# Fitting a minibinder to a charged helical face

How can a binder cover nonpolar side chains while satisfying the charges around them? The target, a DUF2383 domain-containing protein from Pseudomonadota, presents helices on which leucine, phenylalanine and alanine lie among many acidic residues and a few basic ones. All structures and binding effects here are computed estimates that no experiment has checked.

Target sequence: MSETPASDLKERIDTIEEAYELFLAYAAQGRERDDESEAGGVRAFLGKAIGALDGLHGAAIEAAGNASQGAREWASYLEIVKDDAARAKTLLEFAAAQPFLSSELIDNLNATNHVRTLLTDVFLLDSALDANAGA

Starting binder, 74 residues: SPERDEYRRLTLVLQEILNDMRQAAKAGDDAAFDRLRDRFEALVRRWGNSPSPEIRSLVARHKAIFDEIVRQAQ

Computed backbone of the complex, before any changes:
Amino acid sequence: MSETPASDLKERIDTIEEAYELFLAYAAQGRERDDESEAGGVRAFLGKAIGALDGLHGAAIEAAGNASQGAREWASYLEIVKDDAARAKTLLEFAAAQPFLSSELIDNLNATNHVRTLLTDVFLLDSALDANAGA
Amino acid sequence: SPERDEYRRLTLVLQEILNDMRQAAKAGDDAAFDRLRDRFEALVRRWGNSPSPEIRSLVARHKAIFDEIVRQAQ
């Protein structure tokens, strides 16, 4: 359980990155379908990623606090993160709604610009917050 | 931190290359696939013996995915 805003955000980012790693591995397996009974499988990580995205904007706002410098630019940037997280979440929810998750479907999900953009967003966000933590 | 930034930057690059290799394989673009394969192998050589256990683990996990992609393309 996260005890601070920065810890909660970091946990969500770690979850998203871990899920994407599993999606890349799954995409390479050549499977025609998932086994829904498999604990820790691709469906479990879709759920975890969706959950991490669902609160990402709120966690980012809390982690950024009331920035005294660049407040307008922070606010505008976090709206971009919000929009990108929503788009990625929609794609993950679409995948999770399918009766079977083939490696080909996950491969196509991984290649979408919305998912890849969200990953670069969280890198920039984490880097910017880390750089400011020492000030 | 510089070390945390390096870990995340390496993660992003490794994952982008793996994704691009999958797409190149699907498109039948052998030249792109070979260039991406070479880039990934160069990163493994540079970072696979890092003094950081976390970076070594990161590279090893992604190398396993890389090996499967290469196997599937053969």

The binder meets this face with helices 1 and 3. Every swap is in the binder, and each mutant is compared with the parent sequence, the best design so far.

## Mutant 1

Problem: On helix 1, Glu3 has no steady contact and Asp20 forms a salt bridge with target Arg116. Do Glu3 to Asp and Asp20 to Glu tighten predicted binding?

Solution: No, it is about as tight, so the parent sequence stays. Neither new residue makes steady contact, suggesting that the bridge is dispensable.

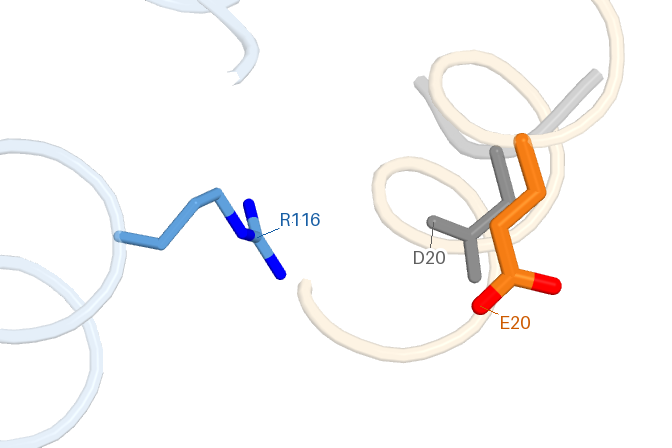
Asp20 to Glu near target Arg116, with the old side chain gray, the new one orange and target residues blue. The close-ups each come from a single predicted structure, whose polar contacts are dashed; only those that persist from model to model count as bonds in the text.

## Mutant 2

Problem: Arg22 (helix 1) pairs with target Asp107 and hydrogen-bonds to Ala27's backbone; Ile65 (helix 3) rests on target Leu24 and Ala25. Arg22 to Phe with Ile65 to Tyr: keep, cut or indifferent?

Solution: Cut; predicted binding worsens sharply. The binder shifts, and Tyr65 hydrogen-bonds to Asp107. Phe22 touches that aspartate but cannot balance its charge, a plausible cost.

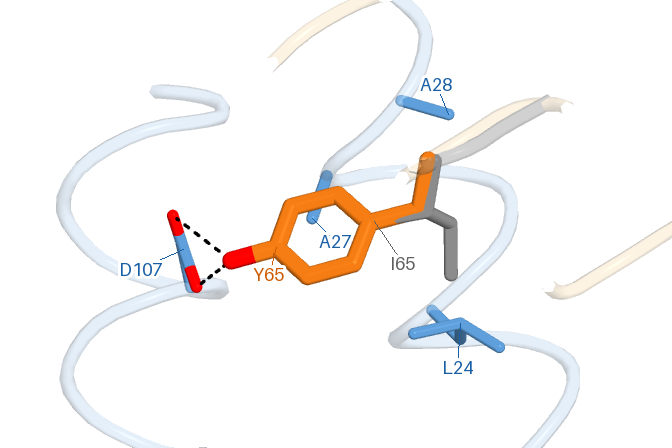
Ile65 to Tyr near target Leu24, Ala27, Ala28 and Asp107, with the old binder overlaid on the new pose.

## Mutant 3

Problem: On helix 1, Glu16 grazes target Arg116, while Lys26 bonds to target Asp107 and Asn108. Do Glu16 to Arg and Lys26 to Ala cost any binding?

Solution: Yes, much predicted binding is lost. Arg16 brings a like charge near Arg116, and Ala26 reaches nothing steadily. Either could be responsible.

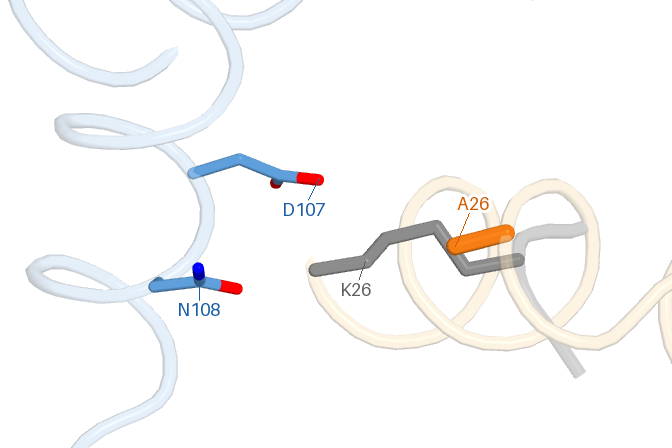
Lys26 to Ala near target Asp107 and Asn108.

## Mutant 4

Problem: The backbone of terminal Ser1 hydrogen-bonds to target Asp130. Arg8 (helix 1) lies against target Phe123 and forms salt bridges with Asp14, Glu17 and Asp126. Is binding preserved, improved or reduced by Ser1 to Ile and Arg8 to Ile?

Solution: Greatly reduced, in the model. Ile1 has no steady partner and Ile8 keeps only Phe123, probably leaving the acidic cluster unsatisfied.

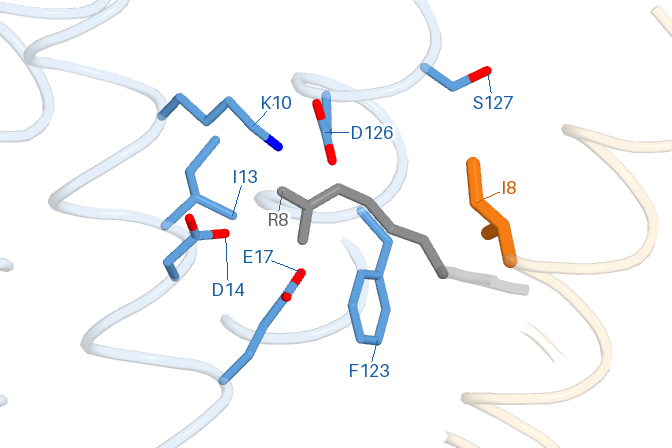
Arg8 to Ile near target Asp14, Glu17, Phe123 and Asp126.

## Mutant 5

Problem: Gln15 (helix 1) lies against target Tyr20 and Leu24, and Arg22 pairs with target Asp107. Are Gln15 to Glu and Arg22 to Tyr a gain or a loss?

Solution: Seemingly a large loss, with no reliable binding position predicted. Adding negative charge while removing positive charge may suit this acidic face poorly.

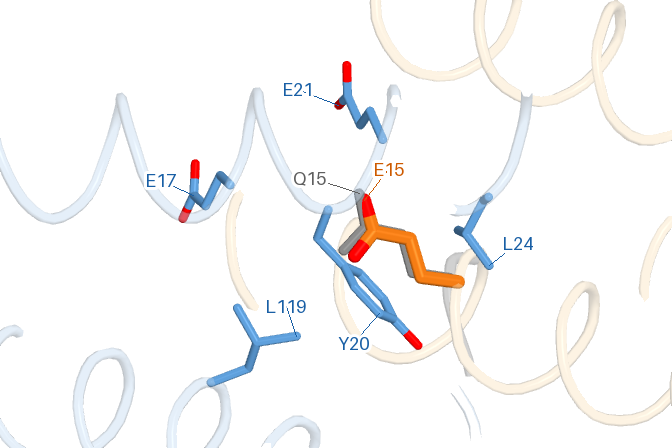
Gln15 to Glu near target Tyr20, Glu21 and Leu24.

## Mutant 6

Problem: Arg4 (helix 1) pairs with target Asp126, close to target Lys10; Arg61 (helix 3) pairs with target Glu21. Do Arg4 to Leu and Arg61 to Leu tighten predicted binding?

Solution: No, it is far weaker, and the binder's placement becomes uncertain. Leucine can form neither salt bridge, which may explain this.

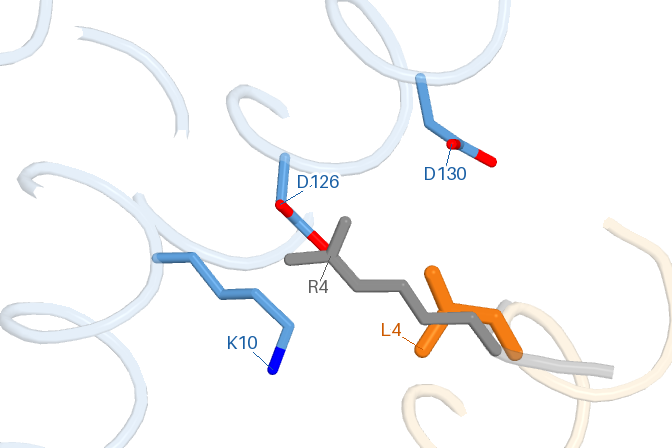
Arg4 to Leu, overlaid on the parent's pose, near target Lys10, Asp126 and Asp130.

## Mutant 7

Problem: Asn19 (helix 1) hydrogen-bonds to target Tyr20 and Asn110's backbone; Glu68 (helix 3) touches target Ala28. What is the call on Asn19 to Tyr with Glu68 to Ile?

Solution: Cut; predicted binding falls steeply. Ile68 adds target Gln29. Tyr19 touches Asn110 and Ala111 without those hydrogen bonds, and binder neighbors Asp20, Arg22 and Gln23 lose contacts, perhaps crowded by the ring.

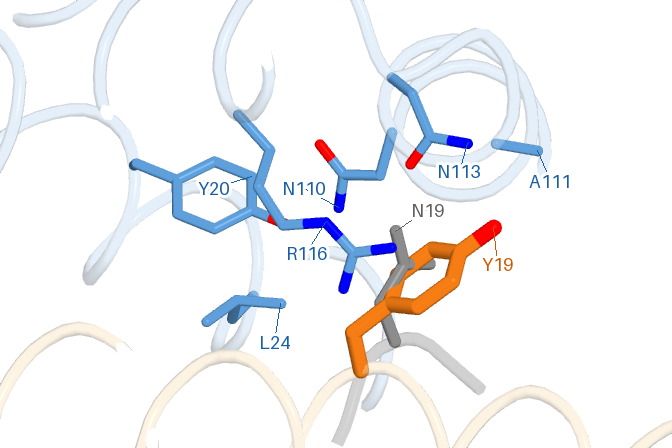
Asn19 to Tyr near target Tyr20, Asn110 and Ala111.

## Mutant 8

Problem: On helix 3, Glu68 touches target Ala28, which Gln72 only brushes. Do Glu68 to Tyr and Gln72 to Phe cost anything?

Solution: No cost; predicted binding holds, and the parent sequence stays. Tyr68 covers target Ala28 and Gln29, while Phe72 hardly engages. This edge appears tolerant.

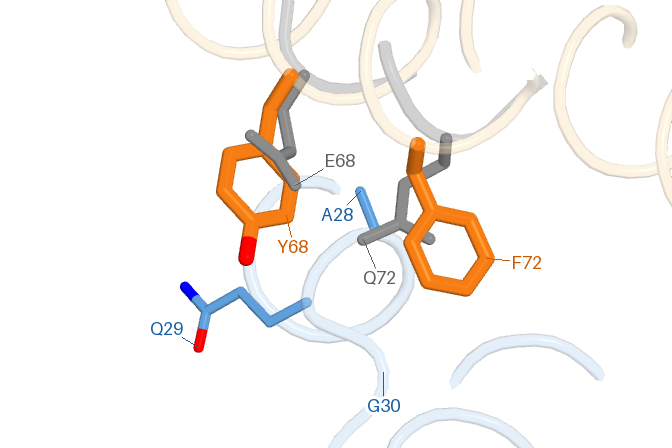
Glu68 to Tyr and Gln72 to Phe near target Ala28, Gln29 and Gly30.

## Mutant 9

Problem: Asn19 bonds to target Tyr20 and Asn110, and Arg61 to target Glu21. Is binding preserved, improved or reduced by Asn19 to Gly and Arg61 to Glu?

Solution: Predicted binding is much reduced, with no dependable arrangement. Glycine can loosen a helix, and Glu61 would likely repel Glu21.

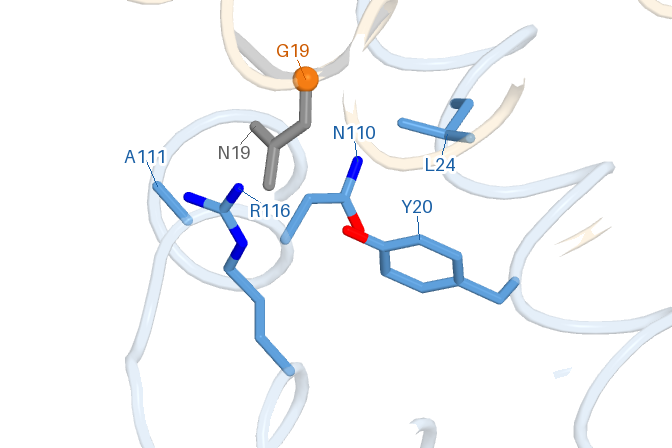
Asn19 to Gly, overlaid on the parent's pose, near target Tyr20, Asn110 and Ala111.

## Mutant 10

Problem: Arg8 pairs with target Asp14, Glu17 and Asp126, and Arg61 with target Glu21. Are Arg8 to Tyr and Arg61 to Phe a gain or a loss?

Solution: Apparently a heavy loss; the model cannot place the binder confidently. These bulky neutral rings may be poor partners for the carboxylates.

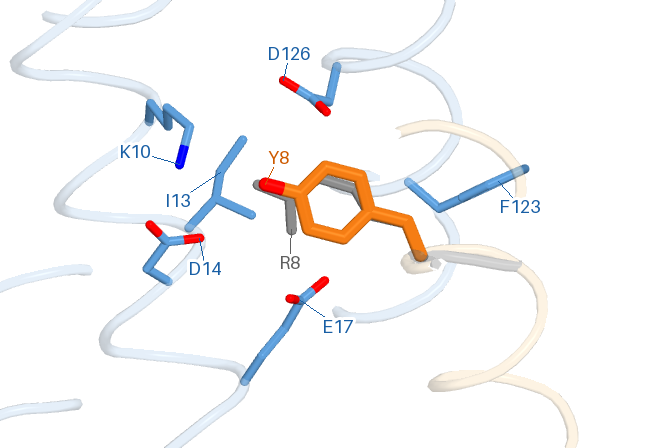
Arg8 to Tyr, overlaid on the parent's pose, near target Asp14, Glu17, Phe123 and Asp126.

## Mutant 11

Problem: Asp20 pairs with target Arg116, and His62 (helix 3) leans on target Glu21. Do Asp20 to Phe and His62 to Arg give tighter binding?

Solution: No, predicted binding is much weaker. Phe20 only skims Arg116, and Arg62 only skims Glu21. Since mutant 1 tolerates losing the Arg116 bridge, poor fit of either newcomer seems likelier to be the cause.

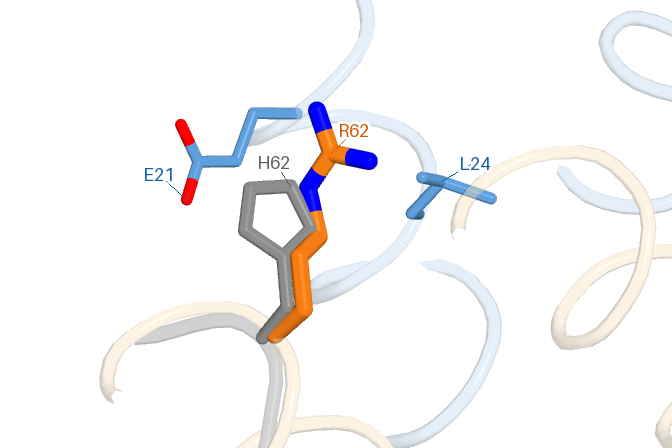
His62 to Arg near target Glu21 and Leu24.

## Mutant 12

Problem: Ser1 bonds to target Asp130, and Arg8 to the target's acidic cluster. Ser1 to Gly with Arg8 to Ile: keep, cut or indifferent?

Solution: Cut; modeled binding is far worse. Gly1 grazes target Asp14. Ile8 contacts target Glu17, Tyr20 and Phe123, but packing apparently cannot replace polar bonds here.

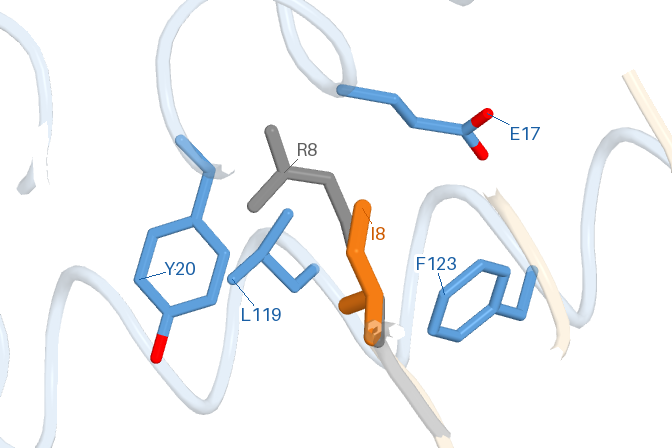
Arg8 to Ile near target Glu17, Tyr20 and Phe123, with the old binder overlaid on the new pose.

## Mutant 13

Problem: Arg8 engages the target's acidic cluster, and His62 touches target Glu21. Do Arg8 to Ile and His62 to Gln cost binding?

Solution: Yes, predicted binding drops. Gln62 gains a hydrogen bond to Glu21, while Ile8 meets target Phe123, Asp126 and Ser127 without bonding. Isoleucine's recurring presence in weaker mutants implicates it, though it is never tested alone.

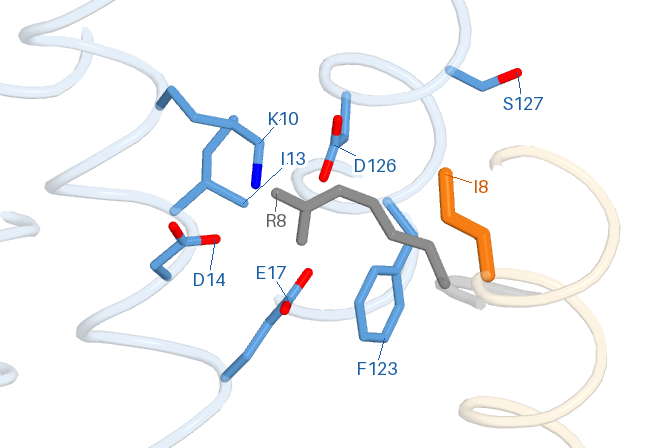
Arg8 to Ile near target Phe123, Asp126 and Ser127.

## Mutant 14

Problem: Leu12 (helix 1) nestles against target Leu119 and Thr120; Arg22 pairs with target Asp107. Is binding preserved, improved or reduced by Leu12 to Val and Arg22 to His?

Solution: Strongly reduced, by prediction. The shorter Val12 touches target Phe123 instead, and His22 trades the salt bridge for a hydrogen bond. Lost reach and lost charge may both matter.

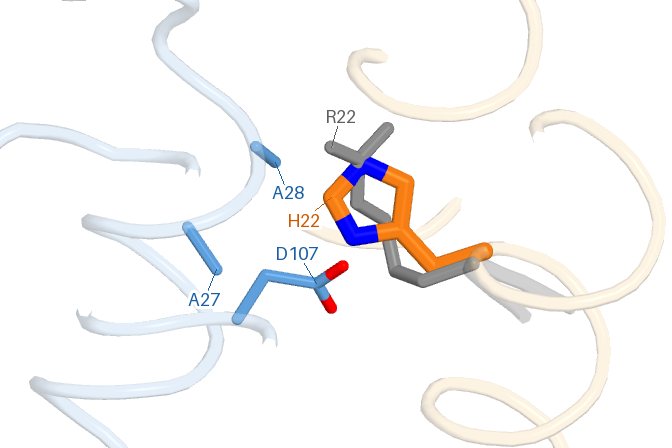
Arg22 to His near target Ala27, Ala28 and Asp107.

## Mutant 15

Problem: Asp5 (helix 1) sits near the like charge of target Asp130, and His62 touches target Glu21. Are Asp5 to His and His62 to Glu a gain or a loss?

Solution: Seemingly a major loss, with no trustworthy complex predicted. Repulsion between Glu62 and Glu21 could outweigh any relief at position 5.

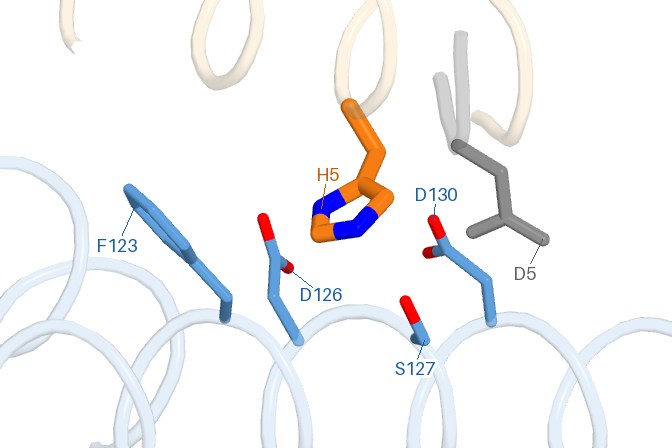
Asp5 to His near target Phe123, Ser127 and Asp130.

## Mutant 16

Problem: Arg4 and Arg8 both pair with target Asp126 and lie near positive target Lys10. Do Arg4 to Lys and Arg8 to His give tighter binding?

Solution: Yes, predicted binding is tighter, and this becomes the parent sequence. Lys4 bridges target Asp126 and Asp130; His8 packs against target Phe123 and hydrogen-bonds to Asp126. Binder Tyr7 and Thr11 gain contacts, though Asn19 loses its bond to target Asn110. Together the swaps plausibly ease repulsion from Lys10 while keeping polar partners for the acids.

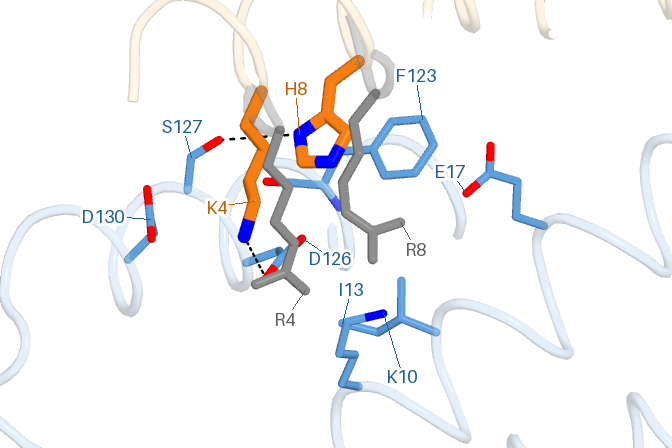
Arg4 to Lys and Arg8 to His near target Lys10, Phe123, Asp126 and Asp130.

## Mutant 17

Problem: Asn19 now simply rests on target Asn110, and Ile69 (helix 3) brushes target Ala28. What is the call on Asn19 to Lys with Ile69 to His?

Solution: Cut; predicted binding worsens greatly, and the placement is unreliable. Lys19 might be repelled by nearby target Arg116, but no contacts establish a cause.

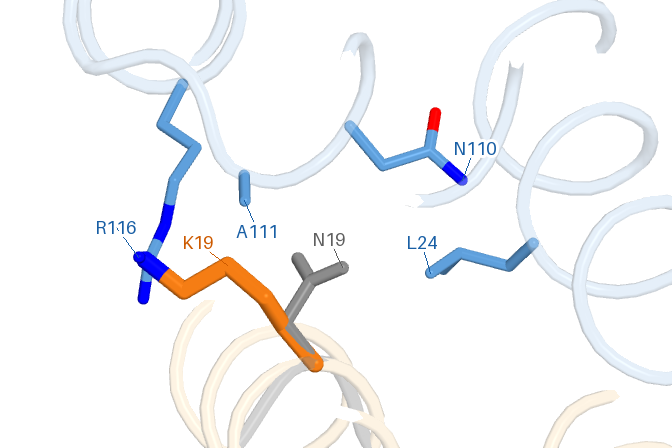
Asn19 to Lys, overlaid on the parent's pose, near target Asn110, Ala111 and Arg116.

## Mutant 18

Problem: Asn19 rests on target Asn110, and Lys26 bonds to target Asp107 and Asn108. Do Asn19 to Val and Lys26 to Arg cost anything?

Solution: No, predicted binding improves, making this the parent sequence. Val19 fits against target Asn110 and Ala111, a spot that may suit a compact nonpolar group. Arg26 moves the salt bridge to target Glu104 while still touching Asp107 and bonding to Asn108.

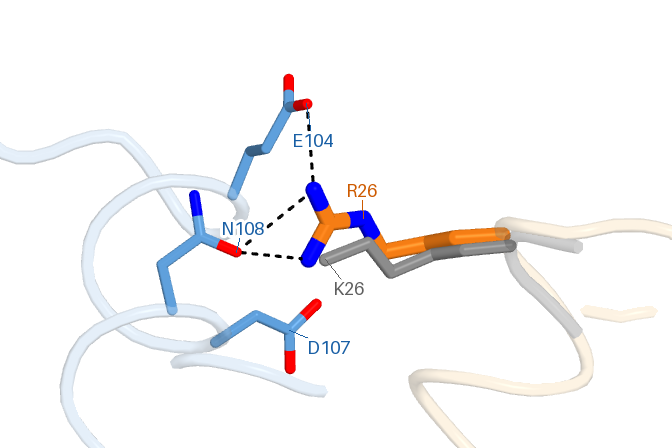
Lys26 to Arg near target Glu104, Asp107 and Asn108.

## Mutant 19

Problem: Arg26 pairs with target Glu104, and Glu68 touches target Ala28. Is binding preserved, improved or reduced by Arg26 to Lys and Glu68 to Leu?

Solution: Preserved, in the model, so the parent sequence stays. Lys26 pairs with target Asp107 again, and Leu68 touches target Ala25. Either positive residue seems adequate at 26, hinting that Val19 drives the previous gain, although no mutant isolates it.

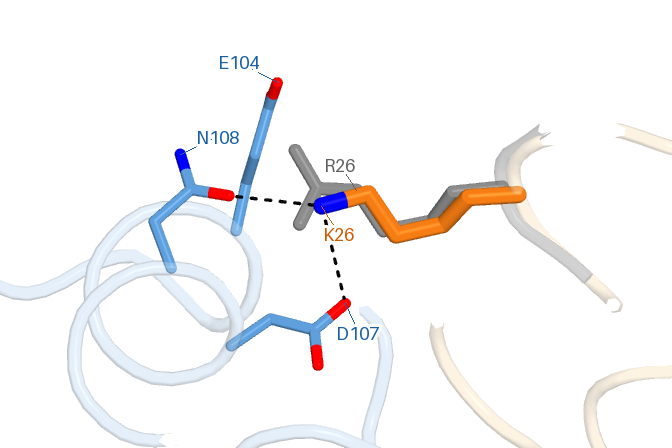
Arg26 to Lys near target Glu104, Asp107 and Asn108.

## What this target wants

Mutant 18 is the best design, carrying Arg4 to Lys, Arg8 to His, Asn19 to Val and Lys26 to Arg. Its interface is confidently modeled, and its predicted binding far exceeds the starting binder's.

Final binder: SPEKDEYHRLTLVLQEILVDMRQAARAGDDAAFDRLRDRFEALVRRWGNSPSPEIRSLVARHKAIFDEIVRQAQ

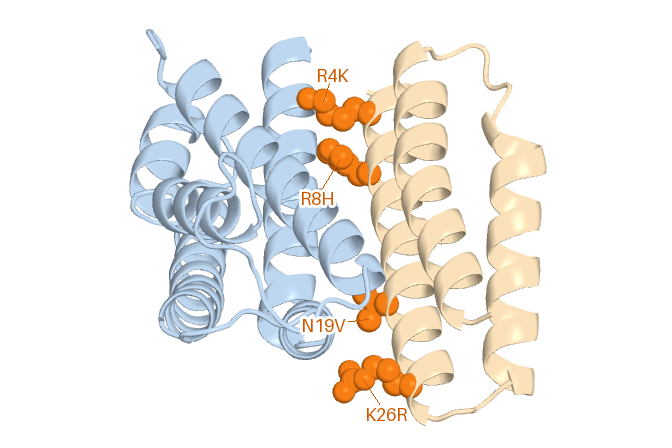
The final complex, with the target pale blue, the binder pale orange and side chains changed from the start as orange spheres.

Because swaps come in pairs, individual preferences are inferences. The predictions favor positive binder residues facing target acids: Lys4 at Asp126 and Asp130, Arg22 at Asp107, arginine or lysine at 26 near Glu104 and Asp107, and Arg61 at Glu21. Alongside Lys4, they favor histidine at 8, which both packs against target Phe123 and hydrogen-bonds to Asp126.

Between these polar anchors, they favor modest nonpolar side chains: Leu12 on target Leu119 and Phe123, Val19 on Asn110 and Ala111, and Ile65 on Leu24 and Ala25. Gln15 and His62 are best retained, while position 68 tolerates tyrosine or leucine.

They argue against isoleucine or tyrosine at 8, rings at 22, tyrosine, glycine or lysine at 19, removing the positive charge at 26 or 61, and placing an acid opposite target Glu21.